# Shaping a nanobody against a DUF1670 domain-containing protein

The target, a DUF1670 domain-containing protein: METKGTPLYRRRLSEEEIIQICKLLVEKNGIRSIERITGHHRDTIGRLLEGLAEHAEKMNEYLITNVGLSPMECDELWSMVKKNRRKLSTMAQLNLKKVMHGSIPV

The starting nanobody, numbered sequentially along the chain: DVQLVESGGGLVQPGGSLRLSCAASESTFSSYIMAWYRQGPGEQRELVAVIGIGGGTIYADSVKGRFTISRDNAKNMVYLLMSNLRPEDTAVYYCNRLGYGPWGQGTQVTVSS

Backbone model:
């Protein structure tokens, strides 16, 4: 998956970008920190968190097998995904226009 | 994989300062998120500071206000300026591509009177 014609145009997160965000979450960094470090807008990070949660079982298998996360790191990841989804859901309610399908109170 | 060499560690008194350096061997260095980690005696390796591609930074609470991470993409260098050092900062310090790839030898920092 490649951006067409310019390094400034990114339509989707690459595999490496997804792994980077997951690693920051493992280190207990929240959305604002991840936005500051990666340059991705919090809406993009939020969509990733929803995708991670929606496909958690398959993603967990991928991270263990291909990235080498330990069981402890995986536990931290999913704790942080849950925590930050809750945070974003609260923010979305305050600025309601669209809530991701499957908004989940925790 | 990028090869990373840490340097600049040493023995310093409490309240002192050190600047750690991380030399990268790869020309694509400017496209990496870089980090400093440390591992004290009998402890797990912990994240100390992160610097993003655009220069954004994150610091562990324990070092915030005392440590500064920076990068020089032209020289493929990452730095950690450590000020007001405390005995609990004693550790082997490693730079790494956010925990990605192999770890280097690190550089020892010892804060003792």
């Amino acid at each position: 998956m490649e951006t067409k014609g310019t390094p400034l145009y990114r339509r989707r997160l690459s595999e490496e970008e997804i792994i980077q965000i997951c690693k920051l979450l493992v280190e207990k960094n929240g959305i604002r920190s991840i936005e500051r470090i990666t340059g991705h807008h919090r809406d993009t990070i939020g969509r990733l968190l929803e995708g991670l949660a929606e496909h958690a079982e398959k993603m967990n298998e991928y991270l263990i097998t291909n990235v080498g996360l330990s069981p402890m790191e995986c536990d931290e990841l999913w704790s942080m995904v849950k925590k930050n989804r809750r945070k974003l859901s609260t923010m979305a309610q305050l600025n309601l226009k669209k809530v991701m399908h499957g908004s989940i109170p925790v | 994989d990028v090869q990373l060499v840490e340097s600049g560690g040493g023995l310093v008194q409490p309240g002192g300062s050190l600047r750690l350096s991380c030399a990268a061997s790869e020309s694509t260095f400017s496209s990496y998120i870089m980090a400093w980690y440390r591992q004290g005696p009998g402890e797990q390796r912990e994240l100390v500071a992160v610097i993003g591609i655009g220069g954004g930074t994150i610091y562990a609470d324990s070092v915030k206000g005392r440590f500064t991470i920076s990068r020089d993409n032209a020289k493929n260098m990452v730095y950690l300026l450590m000020s007001n050092l405390r005995p609990e900062d004693t550790a082997v310090y490693y730079c790494n591509r956010l925990g990605y790839g192999p770890w280097g030898q690190g550089t020892q920092v010892t804060v003792s009177s």

All structures and binding outcomes here are predictions drawn from modeled interfaces, not measurements.

## CDR2 and the target surface around Ile37

The first mutant carries G52P in the binder's CDR2, and the result is a large predicted loss. Gly52 only grazes target Ile37, yet with proline in its place the nanobody has no reliable modeled position on the target. Glycine needs little room and allows backbone angles that proline forbids, so either property may matter. The starting design remains the parent, the design on which the next mutant is built.

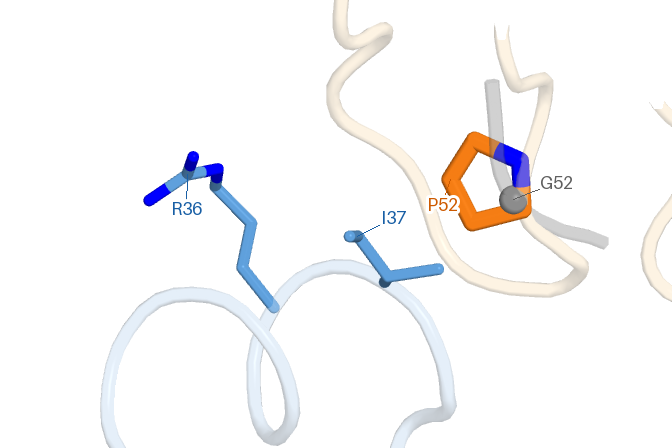
G52P beside target Arg36 and Ile37, with the old side chain in gray, the new one in orange and target residues in blue. Dashes in these pictures mark polar contacts in a single prediction; the discussion ignores those that don't recur across predictions.

T28S+I58N is predicted to boost binding greatly. Binder position 28, in CDR1, makes no lasting target contact as either residue. At position 58, isoleucine rests against target Asn29, Ser33 and Ile37, whereas asparagine hydrogen-bonds to Asn29, Ser33 and Arg36 and still lies against Ser33. An amide can both donate and accept hydrogen bonds, which probably suits this polar patch, although neither change is tested alone.

Elsewhere, binder Tyr100 gains a hydrogen bond to target Glu16 and contact with Lys23. Binder Ile33 loses target Thr38, and binder Gly99 loses its backbone hydrogen bond to target Lys23. This mutant becomes the parent.

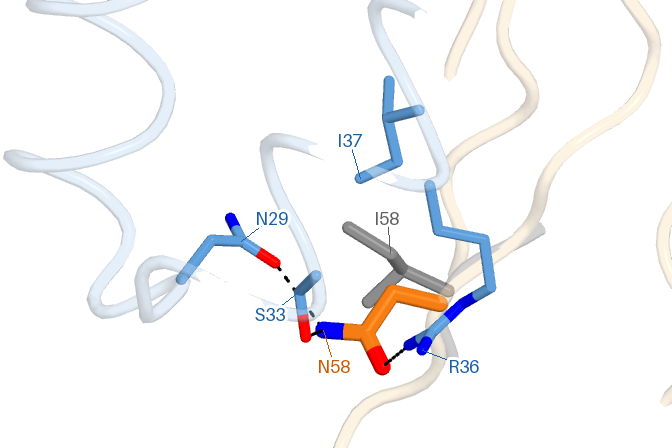
I58N with target Asn29, Ser33, Arg36 and Ile37.

With V50F+Y100V, predicted affinity falls sharply. In the parent, binder Val50 sits against target Ile37, while Tyr100 in CDR3 reaches target Glu16, Ile19 and Lys23. The mutant yields no dependable complex. Crowding by phenylalanine, the short reach of valine, or both could be responsible.

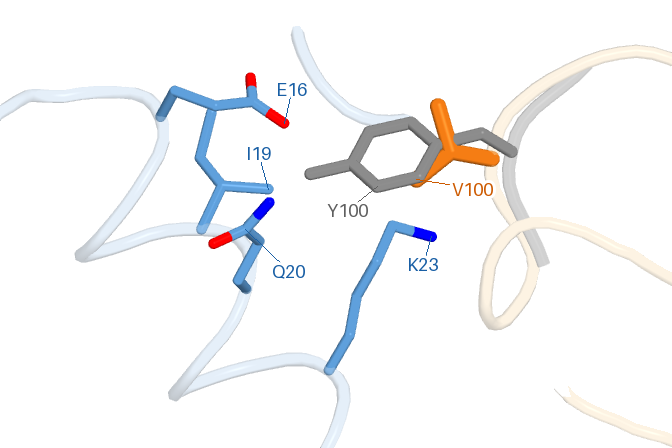
Y100V laid onto the parent's pose, with target Glu16, Ile19, Gln20 and Lys23.

T57I+N58Q is computed to be strongly unfavorable. The backbone hydrogen bond from binder position 57 to target Arg36 gives way to a glancing contact. Binder Gln58 still bonds to target Ser33 and Arg36 and now leans on Ile37, but it misses Asn29. Binder Tyr100 also loses target Glu16 and Lys23. Glutamine's extra methylene may misplace the amide, though its effect cannot be separated from that of T57I.

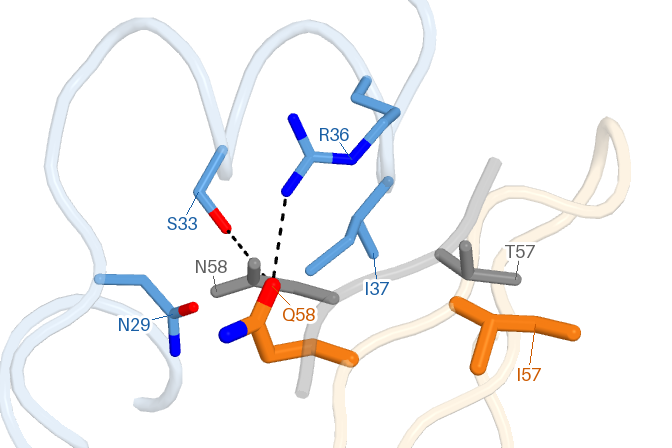
T57I+N58Q with target Asn29, Ser33, Arg36 and Ile37.

## CDR1 and CDR3 around target Gln20

I33A, in CDR1, brings a large predicted loss. Binder Ile33 nestles against target Gln20 and Ile37, and trimming it to a methyl group leaves no convincing bound arrangement. Its nonpolar bulk appears to help seat the nanobody.

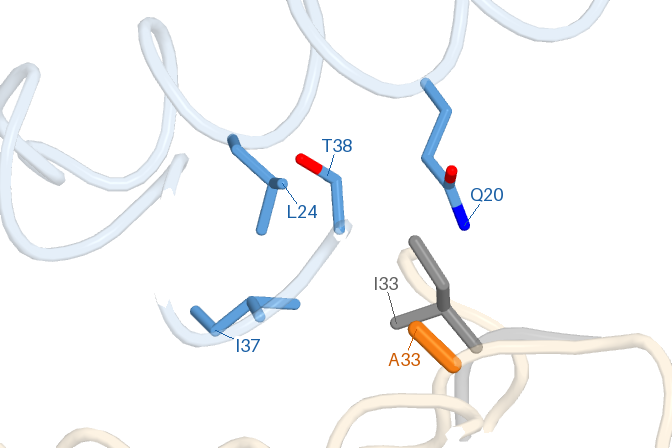
I33A with target Gln20, Leu24, Ile37 and Thr38.

At the same position, I33L is predicted to diminish binding greatly. Leucine keeps both of isoleucine's contacts, but binder Tyr100 loses its hydrogen bond to target Glu16 and its contact with Ile19. The two side chains have the same volume and differ in branching. Together with the alanine result, this suggests that both size and shape matter here.

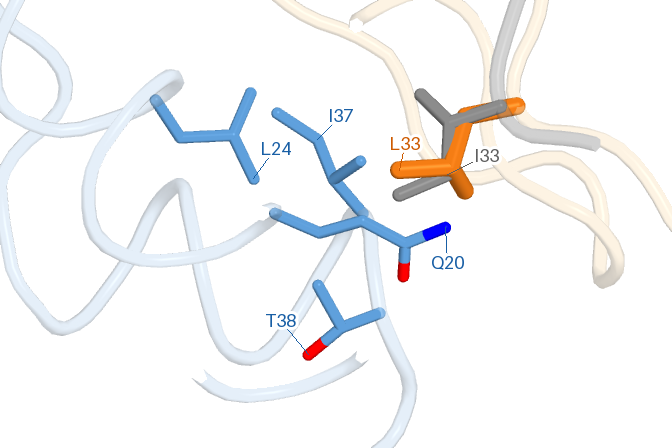
I33L with target Gln20, Leu24, Ile37 and Thr38.

For I33L+Y100W, predicted affinity falls far below the parent's. Binder Leu33 again meets target Gln20 and Ile37. Trp100, which lacks tyrosine's hydroxyl, retains target Ile19 but loses Glu16 and Lys23, and binder Asn58 shifts its packing from target Ser33 to Ile37. Because I33L is already costly alone, tryptophan's own effect is uncertain.

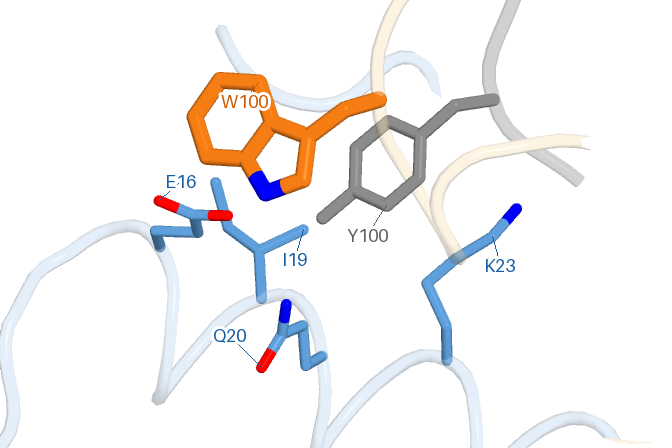
Y100W with target Glu16, Ile19, Gln20 and Lys23.

## The CDR2 stretch from Val50 to Thr57

G52A+T57Q is computed to be highly unfavorable. The parent touches target Ile37 lightly through Gly52 and bonds to target Arg36 through the Thr57 backbone, while the mutant cannot be placed with confidence. Even a methyl group may be too much at position 52, but the glutamine could also contribute.

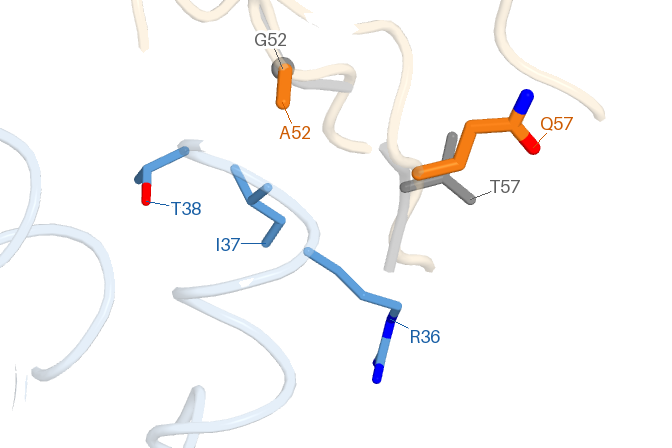
G52A+T57Q with target Arg36, Ile37 and Thr38.

G52L gives a large predicted loss. Replacing glycine's faint contact with target Ile37 by a bulky side chain leaves no credible docked model. A nearby hydrophobic target residue does not guarantee room for a hydrophobic partner.

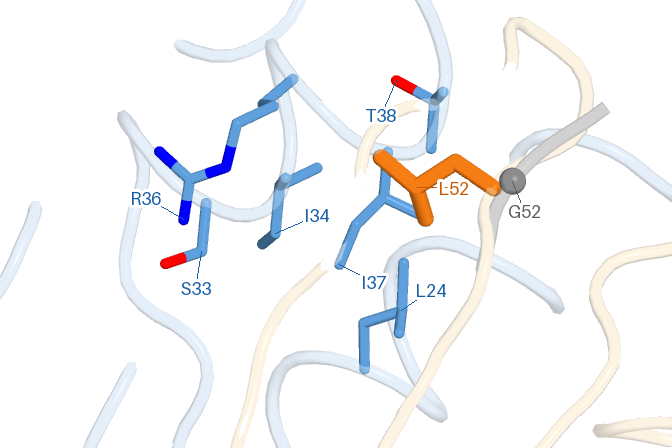
G52L laid onto the parent's pose, with target Leu24, Ser33, Ile34, Arg36, Ile37 and Thr38.

I53P gives a predicted gain. Both isoleucine and proline only brush target Ile37, and binder Tyr100 loses its contact with target Ile19, so the contacts do not explain the result. Proline restricts the backbone and may steady CDR2 in a useful shape. The change joins T28S+I58N in the new parent.

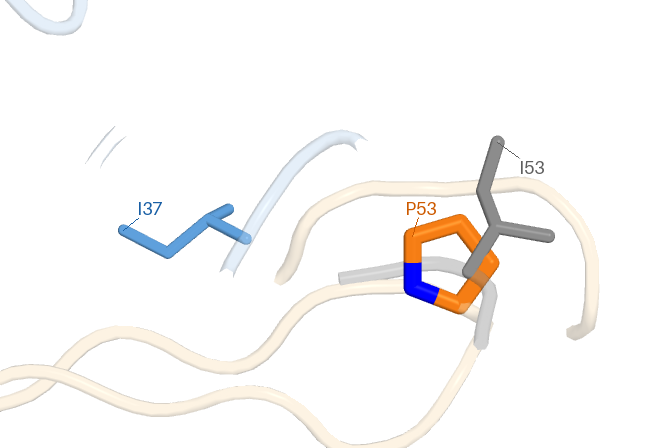
I53P beside target Ile37.

On this parent, V50F is predicted to diminish binding severely. Binder Val50 fits against target Ile37, but with phenylalanine no trustworthy complex emerges. This time the change acts alone, suggesting that an aromatic ring overfills the space.

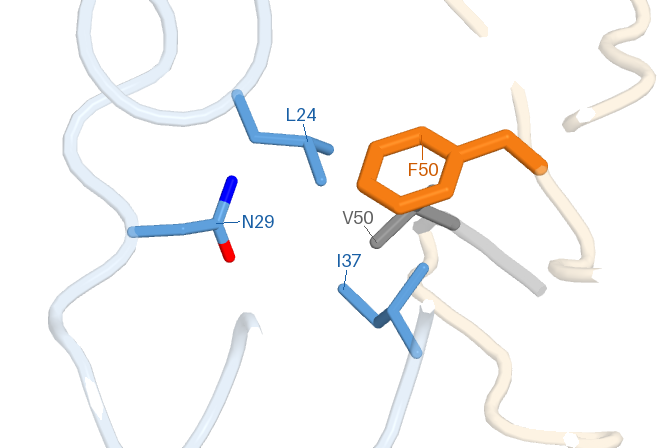
V50F with target Leu24, Asn29 and Ile37.

With G52V, predicted affinity falls steeply. Where glycine skims target Ile37, valine leaves the binding mode unresolved. Proline, leucine and valine each have this effect alone, consistent with a need for glycine's small size or backbone freedom.

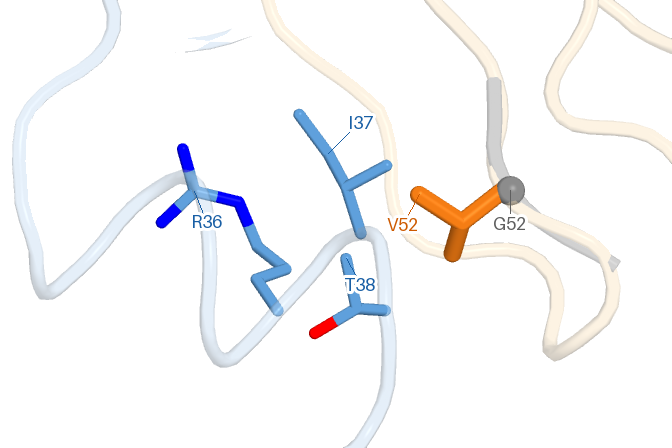
G52V laid onto the parent's pose, with target Arg36, Ile37 and Thr38.

## Contacts around target Lys23, Leu24 and Asn29

S31T+N58I produces a large predicted loss. Binder position 31 has no stable target contact before or after. Ile58 returns to lying against target Asn29, Ser33 and Ile37 without asparagine's hydrogen bonds, and binder Ile33 regains target Thr38. Ser28 is still present, which supports the inference that Asn58 drives the earlier gain, although S31T keeps this from being a clean test.

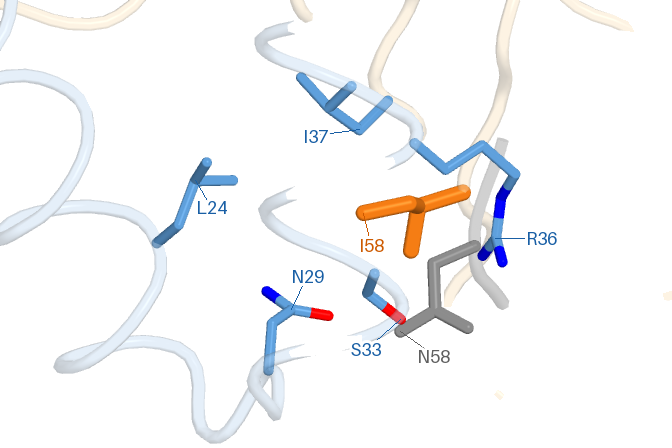
N58I with target Leu24, Asn29, Ser33, Arg36 and Ile37.

V50L is computed to be unfavorable, though less so than V50F. Leucine keeps the contact with target Ile37 and also reaches Leu24, so extra contact is not necessarily a benefit. The penalty grows from leucine to phenylalanine, as expected if the space best fits valine.

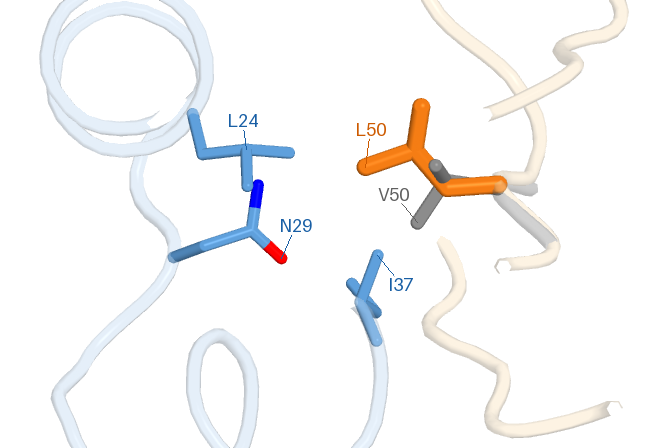
V50L with target Leu24, Asn29 and Ile37.

P53S+Y100F is predicted to diminish binding greatly. Binder Ser53, like proline, makes only marginal contact with target Ile37. In this parent Tyr100 rests on target Lys23, and Phe100 keeps that contact and adds Ile19. The contacts offer no clear cause; a looser CDR2 or the missing hydroxyl could be involved.

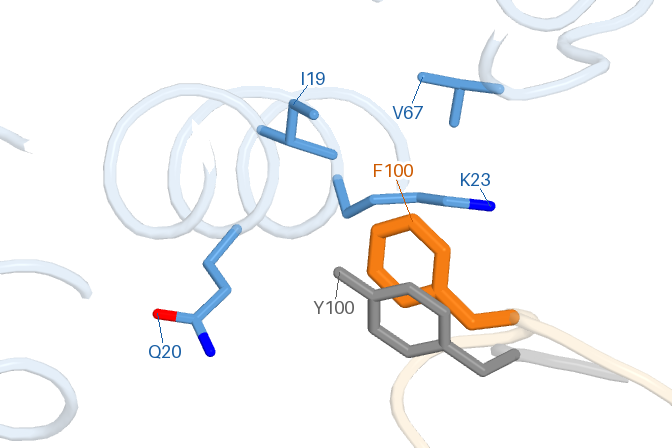
Y100F with target Ile19, Gln20, Lys23 and Val67.

M34L+N58L results in a large predicted loss. Neither residue at binder position 34 engages the target consistently. Leu58 trades asparagine's hydrogen bonds for packing against target Leu24, Asn29 and Ile37. Binder Ile33 gains contact with target Thr38, and binder Leu98 gains a backbone hydrogen bond to target Gln20, but these do not compensate. The missing amide is a plausible cause, though M34L might also disturb the nanobody's fold.

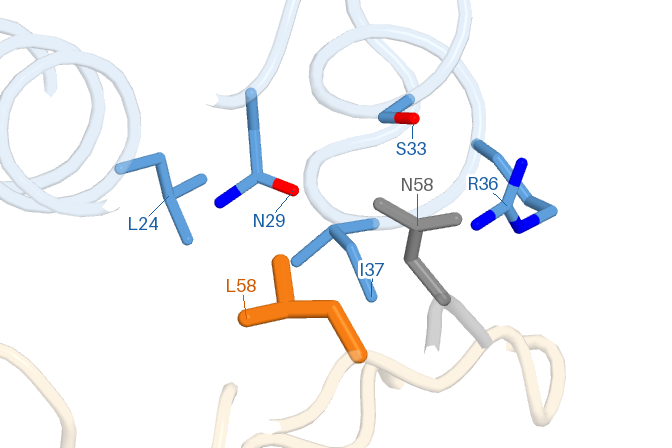
N58L with target Leu24, Asn29, Ser33, Arg36 and Ile37.

## The whole interface

The best design carries T28S+I53P+I58N. It shows a large predicted gain over the start, and its interface is modeled with moderate confidence.

Its sequence: DVQLVESGGGLVQPGGSLRLSCAASESSFSSYIMAWYRQGPGEQRELVAVIGPGGGTNYADSVKGRFTISRDNAKNMVYLLMSNLRPEDTAVYYCNRLGYGPWGQGTQVTVSS

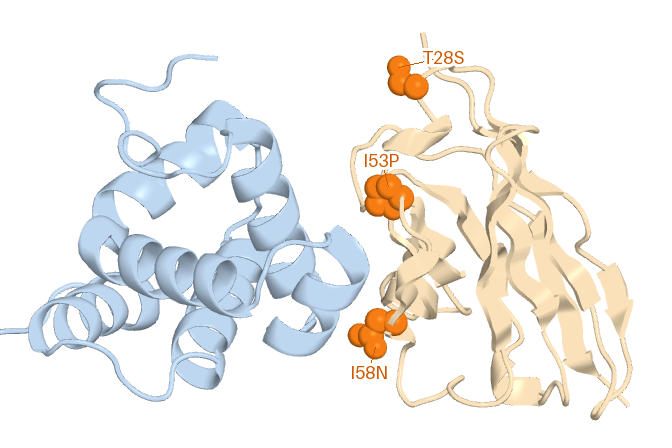
The final complex, with the target in pale blue, the binder in pale orange and the side chains changed by T28S+I53P+I58N as orange spheres.

The predictions favor closely fitted nonpolar side chains around target Ile37: isoleucine at binder position 33 and valine at 50. At 58 they favor asparagine, whose short amide bonds to target Asn29, Ser33 and Arg36, beside the backbone hydrogen bond from binder Thr57 to Arg36. They also favor binder Gly52 and Pro53, probably for loop shape more than contact.

Binder Tyr100 lies against target Lys23, and every mutant replacing it fares worse, though always with a second change. The remaining contacts come from positions never varied: binder Arg97 forms a salt bridge with target Glu16, Leu98 meets target Lys23 and Leu24, and framework Leu47 meets target Glu27.

The predictions argue against adding a side chain at binder position 52, enlarging 50, and shrinking or rebranching 33. On the evidence of paired changes, they also disfavor a longer or nonpolar residue at 58.